# Side-chain replacements in a nanobody against a RelE/ParE family toxin

The target is a RelE/ParE family toxin from a type II toxin-antitoxin system of *Mobiluncus mulieris*, and the binder is a 117-residue nanobody (VHH).

Target sequence: MIWKTKYTGEAYKQLRKMDKTAARRVESYVNELSSLNDPRQRGKALTGVFGGLWRYQVGDYRVICKIIDGELTVIVIRIAHRSRAYRE

Starting nanobody: QLQLVESGGGLVQAGGSMRLSCAASGSSGNGAMGWHRQAPGKQRELVAAILDDIIYYDDSVKGRFTISRDNTKNTVYLQMNSLKVEDTAVYYCARDARESGGLVTYWGQGTQVTVSS

In silico complex, binder last:
């Protein structure tokens, strides 16, 4: 099963501002999600008010995504260093 | 104990505007605040949320909806502009609060928003 992966404009800007090695790790990680039967096999659900979103840990960064089952799409919404990311 | 009271829903024509309010009574908190909605036959989905200076909007509402807060009234607002029929749903206010047992999420009773063409 192949999932599409997309970045919002804001997530893409964050990716371009990151350390290049970290950005490459994030991109590789997100690309790997496309081959899973369910991208929720990795990462963790956000809870509380932000419930319905999903997060992945990639090195020192948290990658916040929206997963749309009907479109088989994972949208990266935000990438943040875990020292500044929303905590659970 | 935190209670949430939603107001502002109702019937509106497509292209119109509506403002939802959600006032909290009880202890104040610094947790996330936001709005979810549930359309008929669909699962509840996150529409917009705010935590400190972090604001999230679902792509389907970005540019049309604005979330804001008034700390003096302990109230969160959702300004909905350029409404579409597909925005029809029950809208639920939500707030996270830190309590002795950890993070607890409080939900409002829901307010119906109906957008007619």
């Amino acid at each position: 099963m192949i999932w599409k992966t997309k970045y919002t404009g804001e997530a893409y800007k964050q990716l371009r501002k990151m350390d290049k090695t970290a950005a490459r790790r994030v991109e590789s990680y997100v690309n790997e999600l496309s081959s899973l039967n369910d991208p929720r096999q990795r990462g963790k659900a956000l809870t509380g008010v932000f419930g319905g979103l999903w997060r992945y840990q990639v090195g020192d960064y948290r990658v916040i995504c929206k997963i749309i089952d009907g479109e088989l799409t994972v949208i990266v919404i935000r990438i943040a260093h875990r020292s500044r990311a929303y905590r659970e | 104990q935190l209670q949430l009271v939603e107001s502002g829903g109702g019937l509106v024509q497509a292209g119109g505007s509506m403002r939802l309010s959600c006032a909290a009574s009880g202890s104040s908190g610094n947790g996330a605040m936001g709005w979810h909605r549930q359309a008929p036959g669909k699962q509840r989905e996150l529409v917009a949320a705010i935590l400190d200076d972090i604001i999230y909007y679902d792509d389907s509402v970005k540019g049309r909806f604005t979330i804001s807060r008034d700390n003096t009234k302990n109230t969160v607002y959702l300004q909905m502009n350029s409404l579409k029929v597909e925005d029809t749903a029950v809208y639920y206010c939500a707030r996270d609060a830190r309590e002795s047992g950890g993070l607890v999420t409080y939900w409002g009773q829901g307010t119906q928003v109906t957008v007619s063409s």

The site centers on the target loop from Gly48 to Gly51, which presents the hydrophobic side chains of Val49 and Phe50. Nearby lie strands bearing Leu53, Lys66, Ile77 and Arg78, and the target's C-terminal tail, Tyr86 to Glu88. Numbering runs sequentially along each chain and follows no antibody scheme.

All structures and binding effects described here are predicted by computation, and none has been measured in a laboratory. Each candidate makes one replacement in the running best, which at first is the starting nanobody.

## Asp96Phe

Binder Asp96, in CDR3, rests against target Gly48 and Val49 and hydrogen-bonds to the Val49 backbone. Replacing it with phenylalanine is disfavored by the calculation. No reliable binding geometry emerges, so the ring's contacts are unknown. A likely cost is the hydrogen bond, which a phenyl group cannot supply.

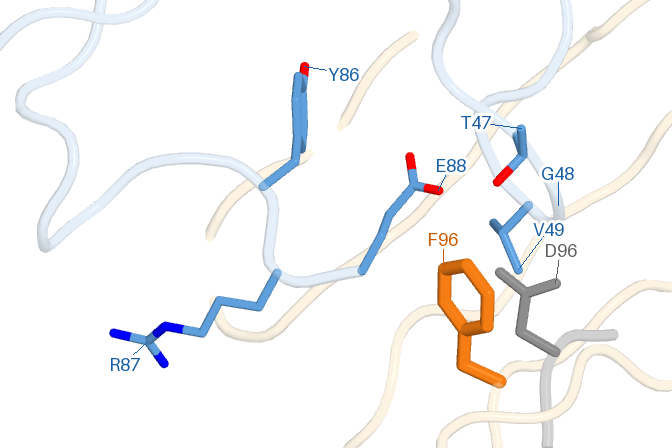
Asp96Phe, with the old side chain in gray, the new one in orange and target residues, including Gly48, Val49, Tyr86 and Arg87, in blue. In every panel, a dashed line is a polar contact in that particular model; only those that persist from model to model count as bonds in the text.

## Gly102Arg

This candidate puts arginine in place of Gly102, a CDR3 residue with no lasting contact with the toxin. Predicted binding is essentially unchanged, and glycine stays. The arginine finds no steady partner either, which probably explains why its length and charge count for so little.

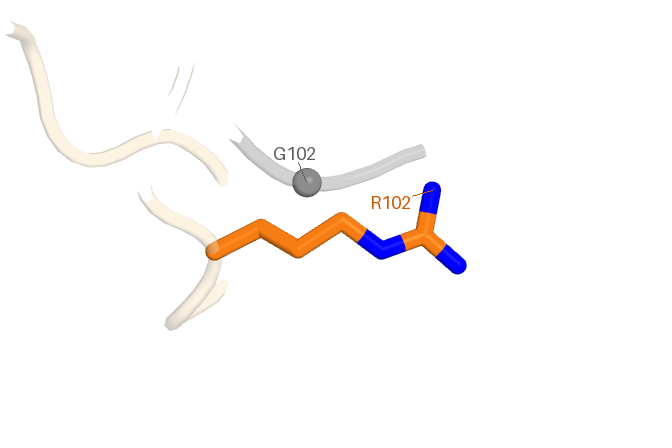
Gly102Arg, with no target residue near enough to draw.

## Thr105Trp

Thr105 of CDR3 lies against target Gly48. With tryptophan here, the nanobody is predicted to bind more weakly, and it cannot be placed on the toxin with confidence. Contact with a glycine means a close approach to the backbone, so there may be too little room for an indole ring.

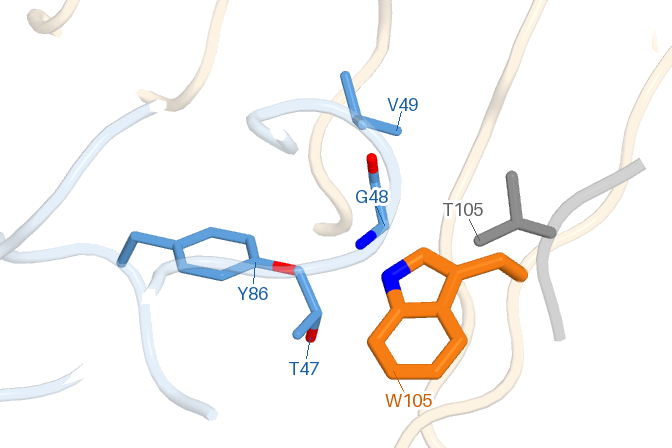
Thr105Trp beside target Thr47, Gly48, Val49 and Tyr86.

## Asp58Tyr

In CDR2, Asp58 forms a salt bridge with target Lys66. Its replacement by tyrosine is predicted to destabilize the complex. The tyrosine only grazes the lysine, suggesting that a charge pair has been given up with little packing gained in return.

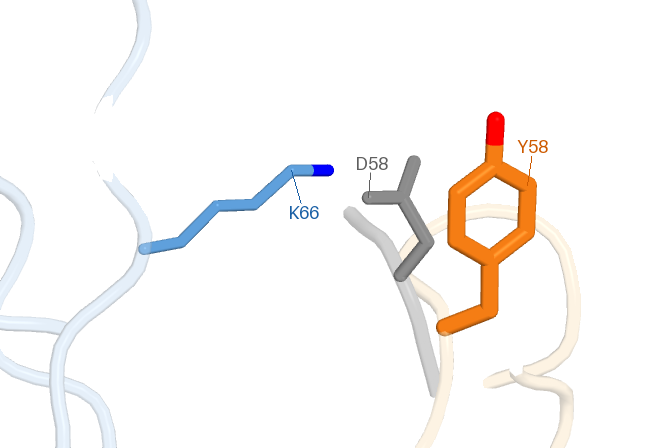
Asp58Tyr next to target Lys66.

## Asp96Ile

Isoleucine now replaces binder Asp96, which touches target Gly48 and Val49 and bonds to the latter's backbone. The candidate is predicted to bind worse and has no well-defined docking arrangement. An aliphatic side chain thus fares like an aromatic one, consistent with a need for aspartate's polar chemistry.

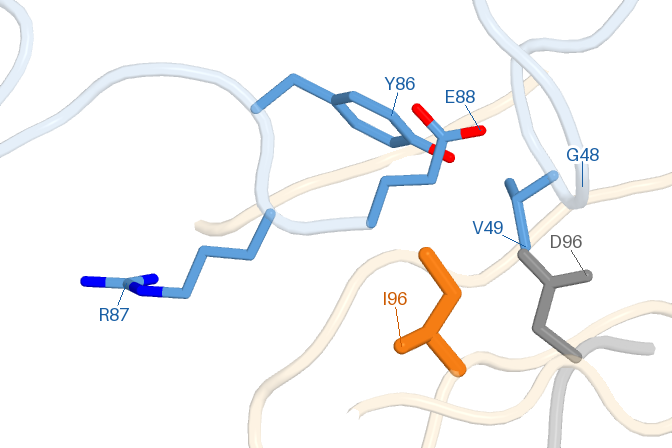
Asp96Ile among target Gly48, Val49 and Tyr86 to Glu88.

## Ser100Gly

Ser100, in CDR3, makes no persistent contact with the target and is here reduced to glycine. The calculation shows no clear preference, so serine is retained. Glycine also stays clear of the toxin, and neither the lost hydroxyl nor the added backbone freedom appears to matter.

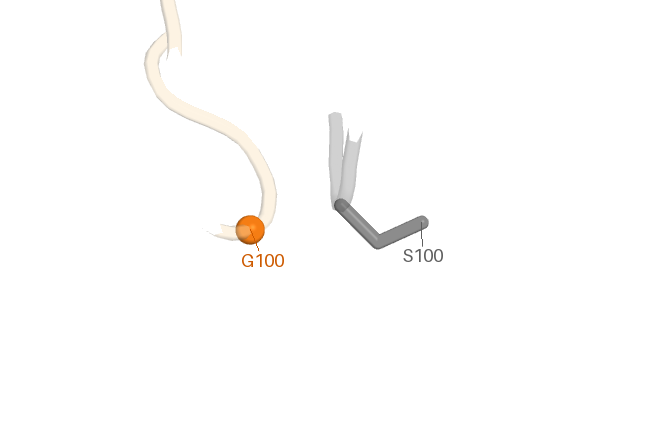
Ser100Gly, with no target residue within drawing range.

## Ala49Lys

Binder Ala49, in CDR2, sets its methyl group against target Phe50. Lysine at this position is predicted to bind far more weakly. The model offers no trustworthy arrangement to inspect, but a plausible reason is the cost of stripping water from a charged amine to bury it against a hydrophobic surface.

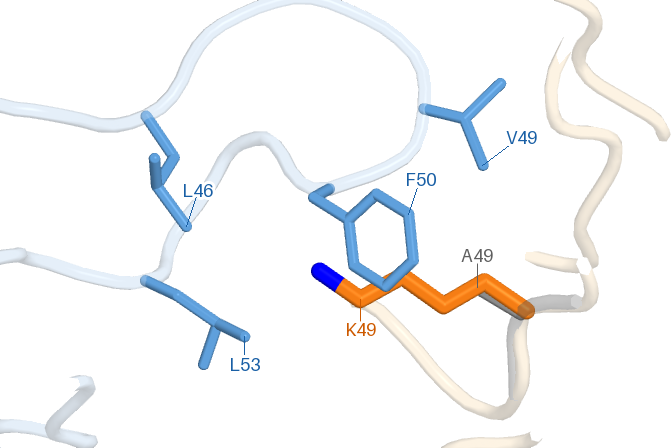
Ala49Lys laid onto the earlier design's pose, with target Leu46, Val49, Phe50 and Leu53.

## Ala32Tyr

Ala32 of CDR1 nestles against target Val49 and Phe50. The calculation disfavors tyrosine in its place and leaves the binding orientation uncertain. Alanine probably fits a tight space here, where a phenol ring would push the target loop away.

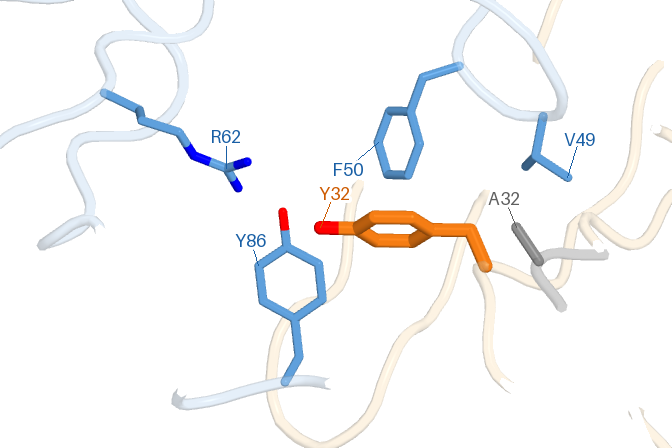
Ala32Tyr near target Val49, Phe50, Arg62 and Tyr86.

## Met33Val

The neighboring CDR1 residue, Met33, only brushes target Val49. Changing it to valine leaves predicted binding about the same, and the starting nanobody remains the running best. Valine is just as marginal a contact. Binder Leu51 loses its packing against target Tyr86, apparently at little cost.

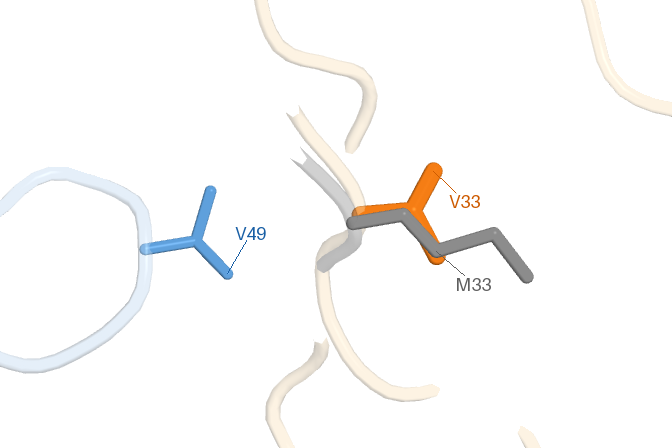
Met33Val alongside target Val49.

## Ile54Met

Ile54, in CDR2, makes only glancing contact with target Arg78. With methionine in its place, the candidate is predicted to bind more tightly and becomes the running best.

Met54 packs against target Phe50 and Arg78, while binder Asp53 gains a salt bridge to that arginine. The longer, unbranched side chain seems to reach a surface that isoleucine cannot, and it may help position its neighbor.

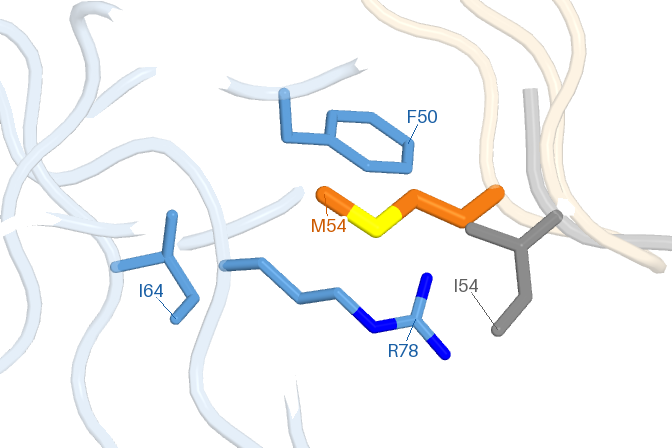
Ile54Met with target Phe50, Ile64 and Arg78.

## Ala49Tyr

In the design carrying Met54, tyrosine replaces binder Ala49, the small residue against target Phe50. This replacement is predicted to stabilize the complex, making Ile54Met + Ala49Tyr the running best.

Tyr49 keeps the contact with Phe50, and the interface shifts around it. Binder His36 now meets target Gly51, binder Ala94 meets target Val49, and binder Asp96 forms a salt bridge with target Arg87. In exchange, binder Leu51 and Met54 leave Phe50, and the bridge from binder Asp53 to target Arg78 is lost. Since a large ring is accommodated, lysine's difficulty here was probably charge more than size.

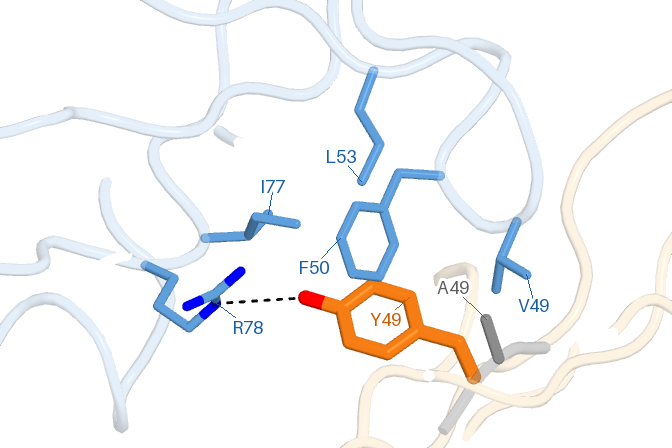
Ala49Tyr amid target Val49, Phe50, Leu53, Ile77 and Arg78.

## Met33Trp

Binder Met33, still scarcely touching target Val49, is exchanged for tryptophan. The predicted effect is neutral, and the replacement is not carried forward. Tryptophan makes the same faint contact. With smaller and larger residues both tolerated, this side chain seems to contribute little to the interface.

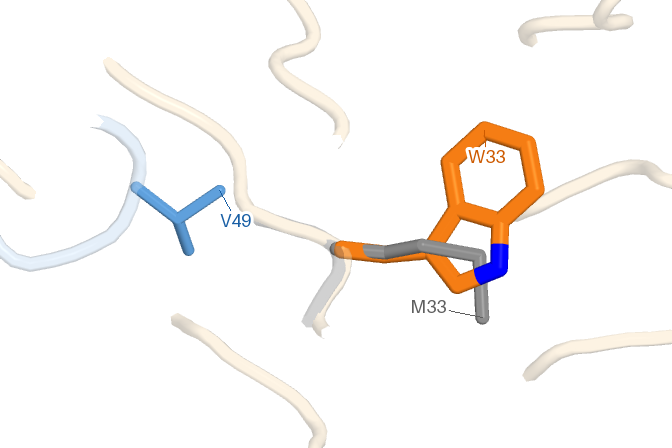
Met33Trp alongside target Val49.

## Asp96Val

In the running best, binder Asp96 lies against target Val49 and Tyr86, hydrogen-bonds to Tyr86 and pairs with Arg87. Valine here is strongly disfavored by the calculation, and no dependable bound structure results. Valine can provide neither the hydrogen bond nor the charge, and the size of the penalty may reflect the aspartate's role in holding the target's tail.

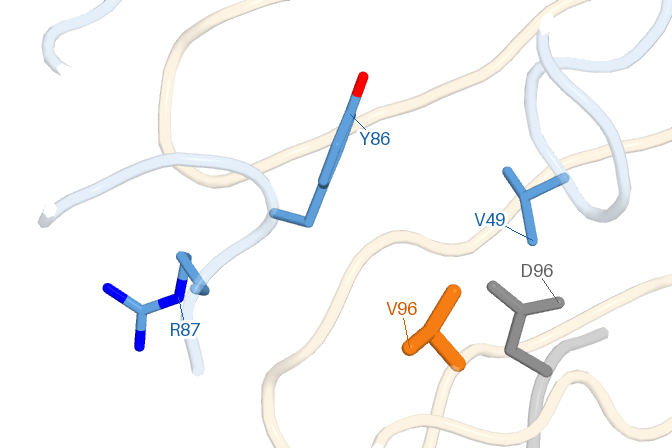
Asp96Val facing target Val49, Tyr86 and Arg87.

## Met54Phe

Binder Met54, which now packs only against target Arg78, is replaced by phenylalanine. The candidate is predicted to bind better, so Phe54 joins Tyr49 in the running best.

The ring contacts both Arg78 and Glu10, a residue in a target helix. Elsewhere, binder Tyr49 reaches target Val49, binder Leu51 regains target Phe50, and binder Trp107 settles against target Gly48. A flat aromatic face suits an arginine side chain, and its rigidity may help seat the rest of CDR2.

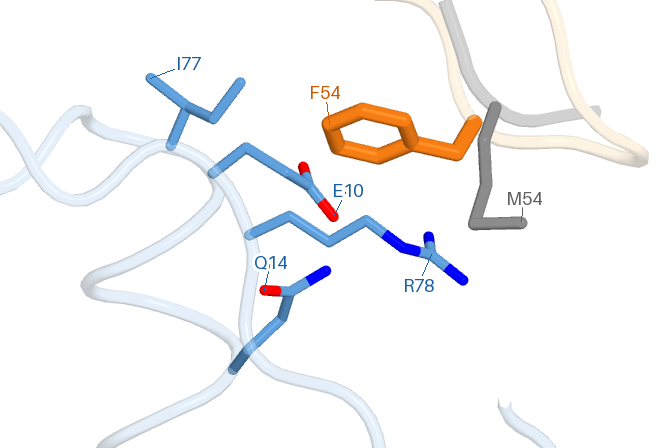
Met54Phe with target Glu10, Gln14, Ile77 and Arg78.

## Tyr56Met

Tyr56 of CDR2 leans on target Ile77. Methionine at this position is predicted to weaken binding. It still touches Ile77, but binder Tyr49 loses its contact with target Val49. The ring of Tyr56 may therefore support the surrounding packing in a way that a flexible chain does not.

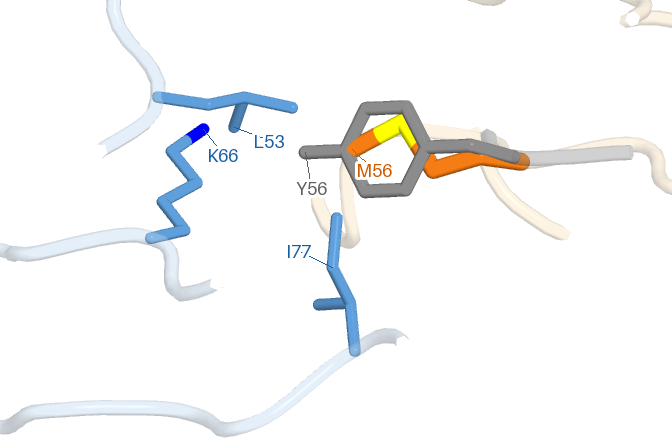
Tyr56Met near target Leu53, Lys66 and Ile77.

## Asp96Asn

Asparagine keeps the shape of binder Asp96 while removing its charge. At this stage the aspartate touches and hydrogen-bonds to target Tyr86 and forms the salt bridge with Arg87. The replacement is predicted to destabilize the complex.

Asn96 instead contacts target Val49 and Glu88, bonding to the Glu88 backbone, and binder Leu103 also reaches Glu88. Meanwhile target Tyr86 loses its packing with binder Ala32 and Leu51 and its hydrogen bond to the Ala32 backbone. Polarity alone appears insufficient, and the carboxylate probably keeps the tail in its more favorable arrangement.

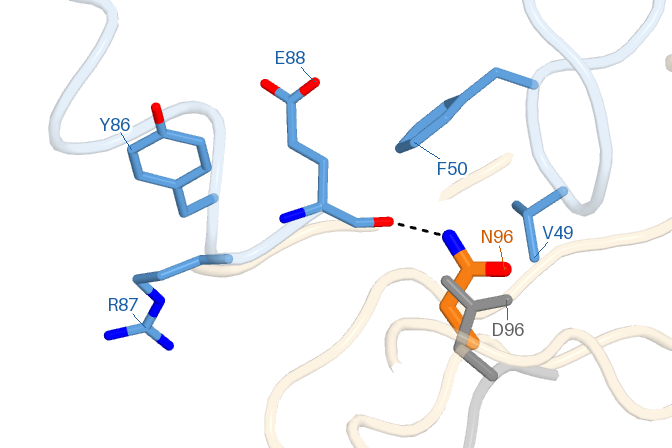
Asp96Asn among target Val49, Phe50 and Tyr86 to Glu88.

## Ala94Leu

Ala94, in CDR3, sits against target Val49. When it is enlarged to leucine, the nanobody is predicted to bind worse.

Leucine retains that contact, binder Asp96 also touches Val49, and binder Leu51 reaches target Glu88. However, target Tyr86 loses its hydrogen bonds to binder Asp96 and the Ala32 backbone, and target Arg87 loses its bond to binder Thr105. The extra bulk seems to disturb polar contacts that are worth more than the added packing.

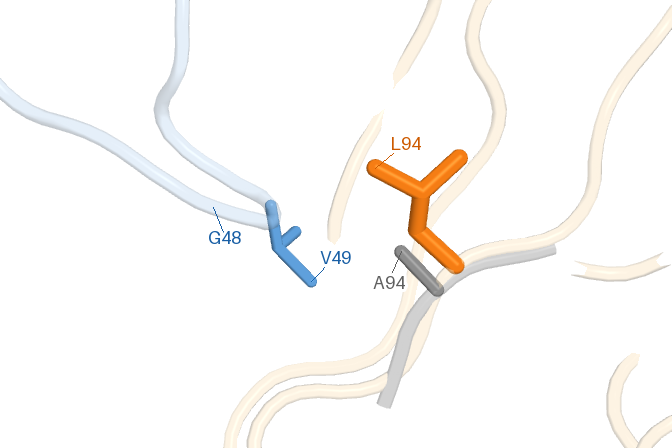
Ala94Leu beside target Gly48 and Val49.

## Asn30Trp

Asn30 of CDR1 lightly skims target Tyr86. A tryptophan here makes no appreciable difference to predicted binding, so asparagine is kept. The indole forms no steady contact with the toxin, which suggests that this position is too peripheral to use the added surface.

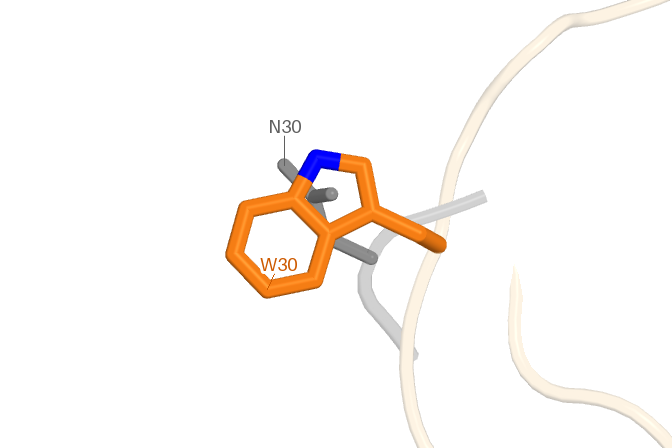
Asn30Trp, with no target residue close enough to be shown.

## The final design: Ala49Tyr + Ile54Phe

The best design overall carries Ala49Tyr + Ile54Phe, the latter reached by way of methionine. It is predicted to bind far better than the starting nanobody, and its interface is modeled with confidence.

Final sequence: QLQLVESGGGLVQAGGSMRLSCAASGSSGNGAMGWHRQAPGKQRELVAYILDDFIYYDDSVKGRFTISRDNTKNTVYLQMNSLKVEDTAVYYCARDARESGGLVTYWGQGTQVTVSS

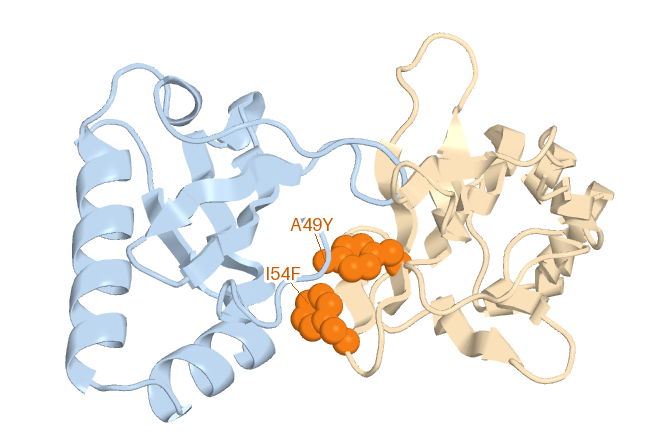
The whole final complex, with the target in pale blue, the binder in pale orange and the side chains of Ala49Tyr + Ile54Phe as orange spheres.

## What this target wants from a binder

The predictions favor hydrophobic cover for target Val49 and Phe50, supplied by binder Ala32, Leu46, Tyr49, Leu51 and Ala94, with binder His36 hydrogen-bonding to the loop's backbone. Aromatic side chains are preferred in CDR2: Tyr49 on that loop, Phe54 against target Glu10 and Arg78, and Tyr56 against target Ile77.

At the target's tail, the predictions favor specific polar contacts. Binder position 96 is best left as aspartate, which engages target Tyr86 and Arg87 with support from the binder's Ala32 backbone, Leu103 and Thr105. Aspartate is also preferred to tyrosine at binder position 58 in the starting design, although its salt bridge is not among the final contacts.

The changes to avoid in the binder, by the calculation, are lysine at 49, methionine at 56, loss of the carboxylate at 96, and added bulk at 32, 94 or 105. The replacements tried at 30, 33, 100 and 102 have little predicted effect. A larger side chain appears to help only where it has both room and a suitable target surface to lie against.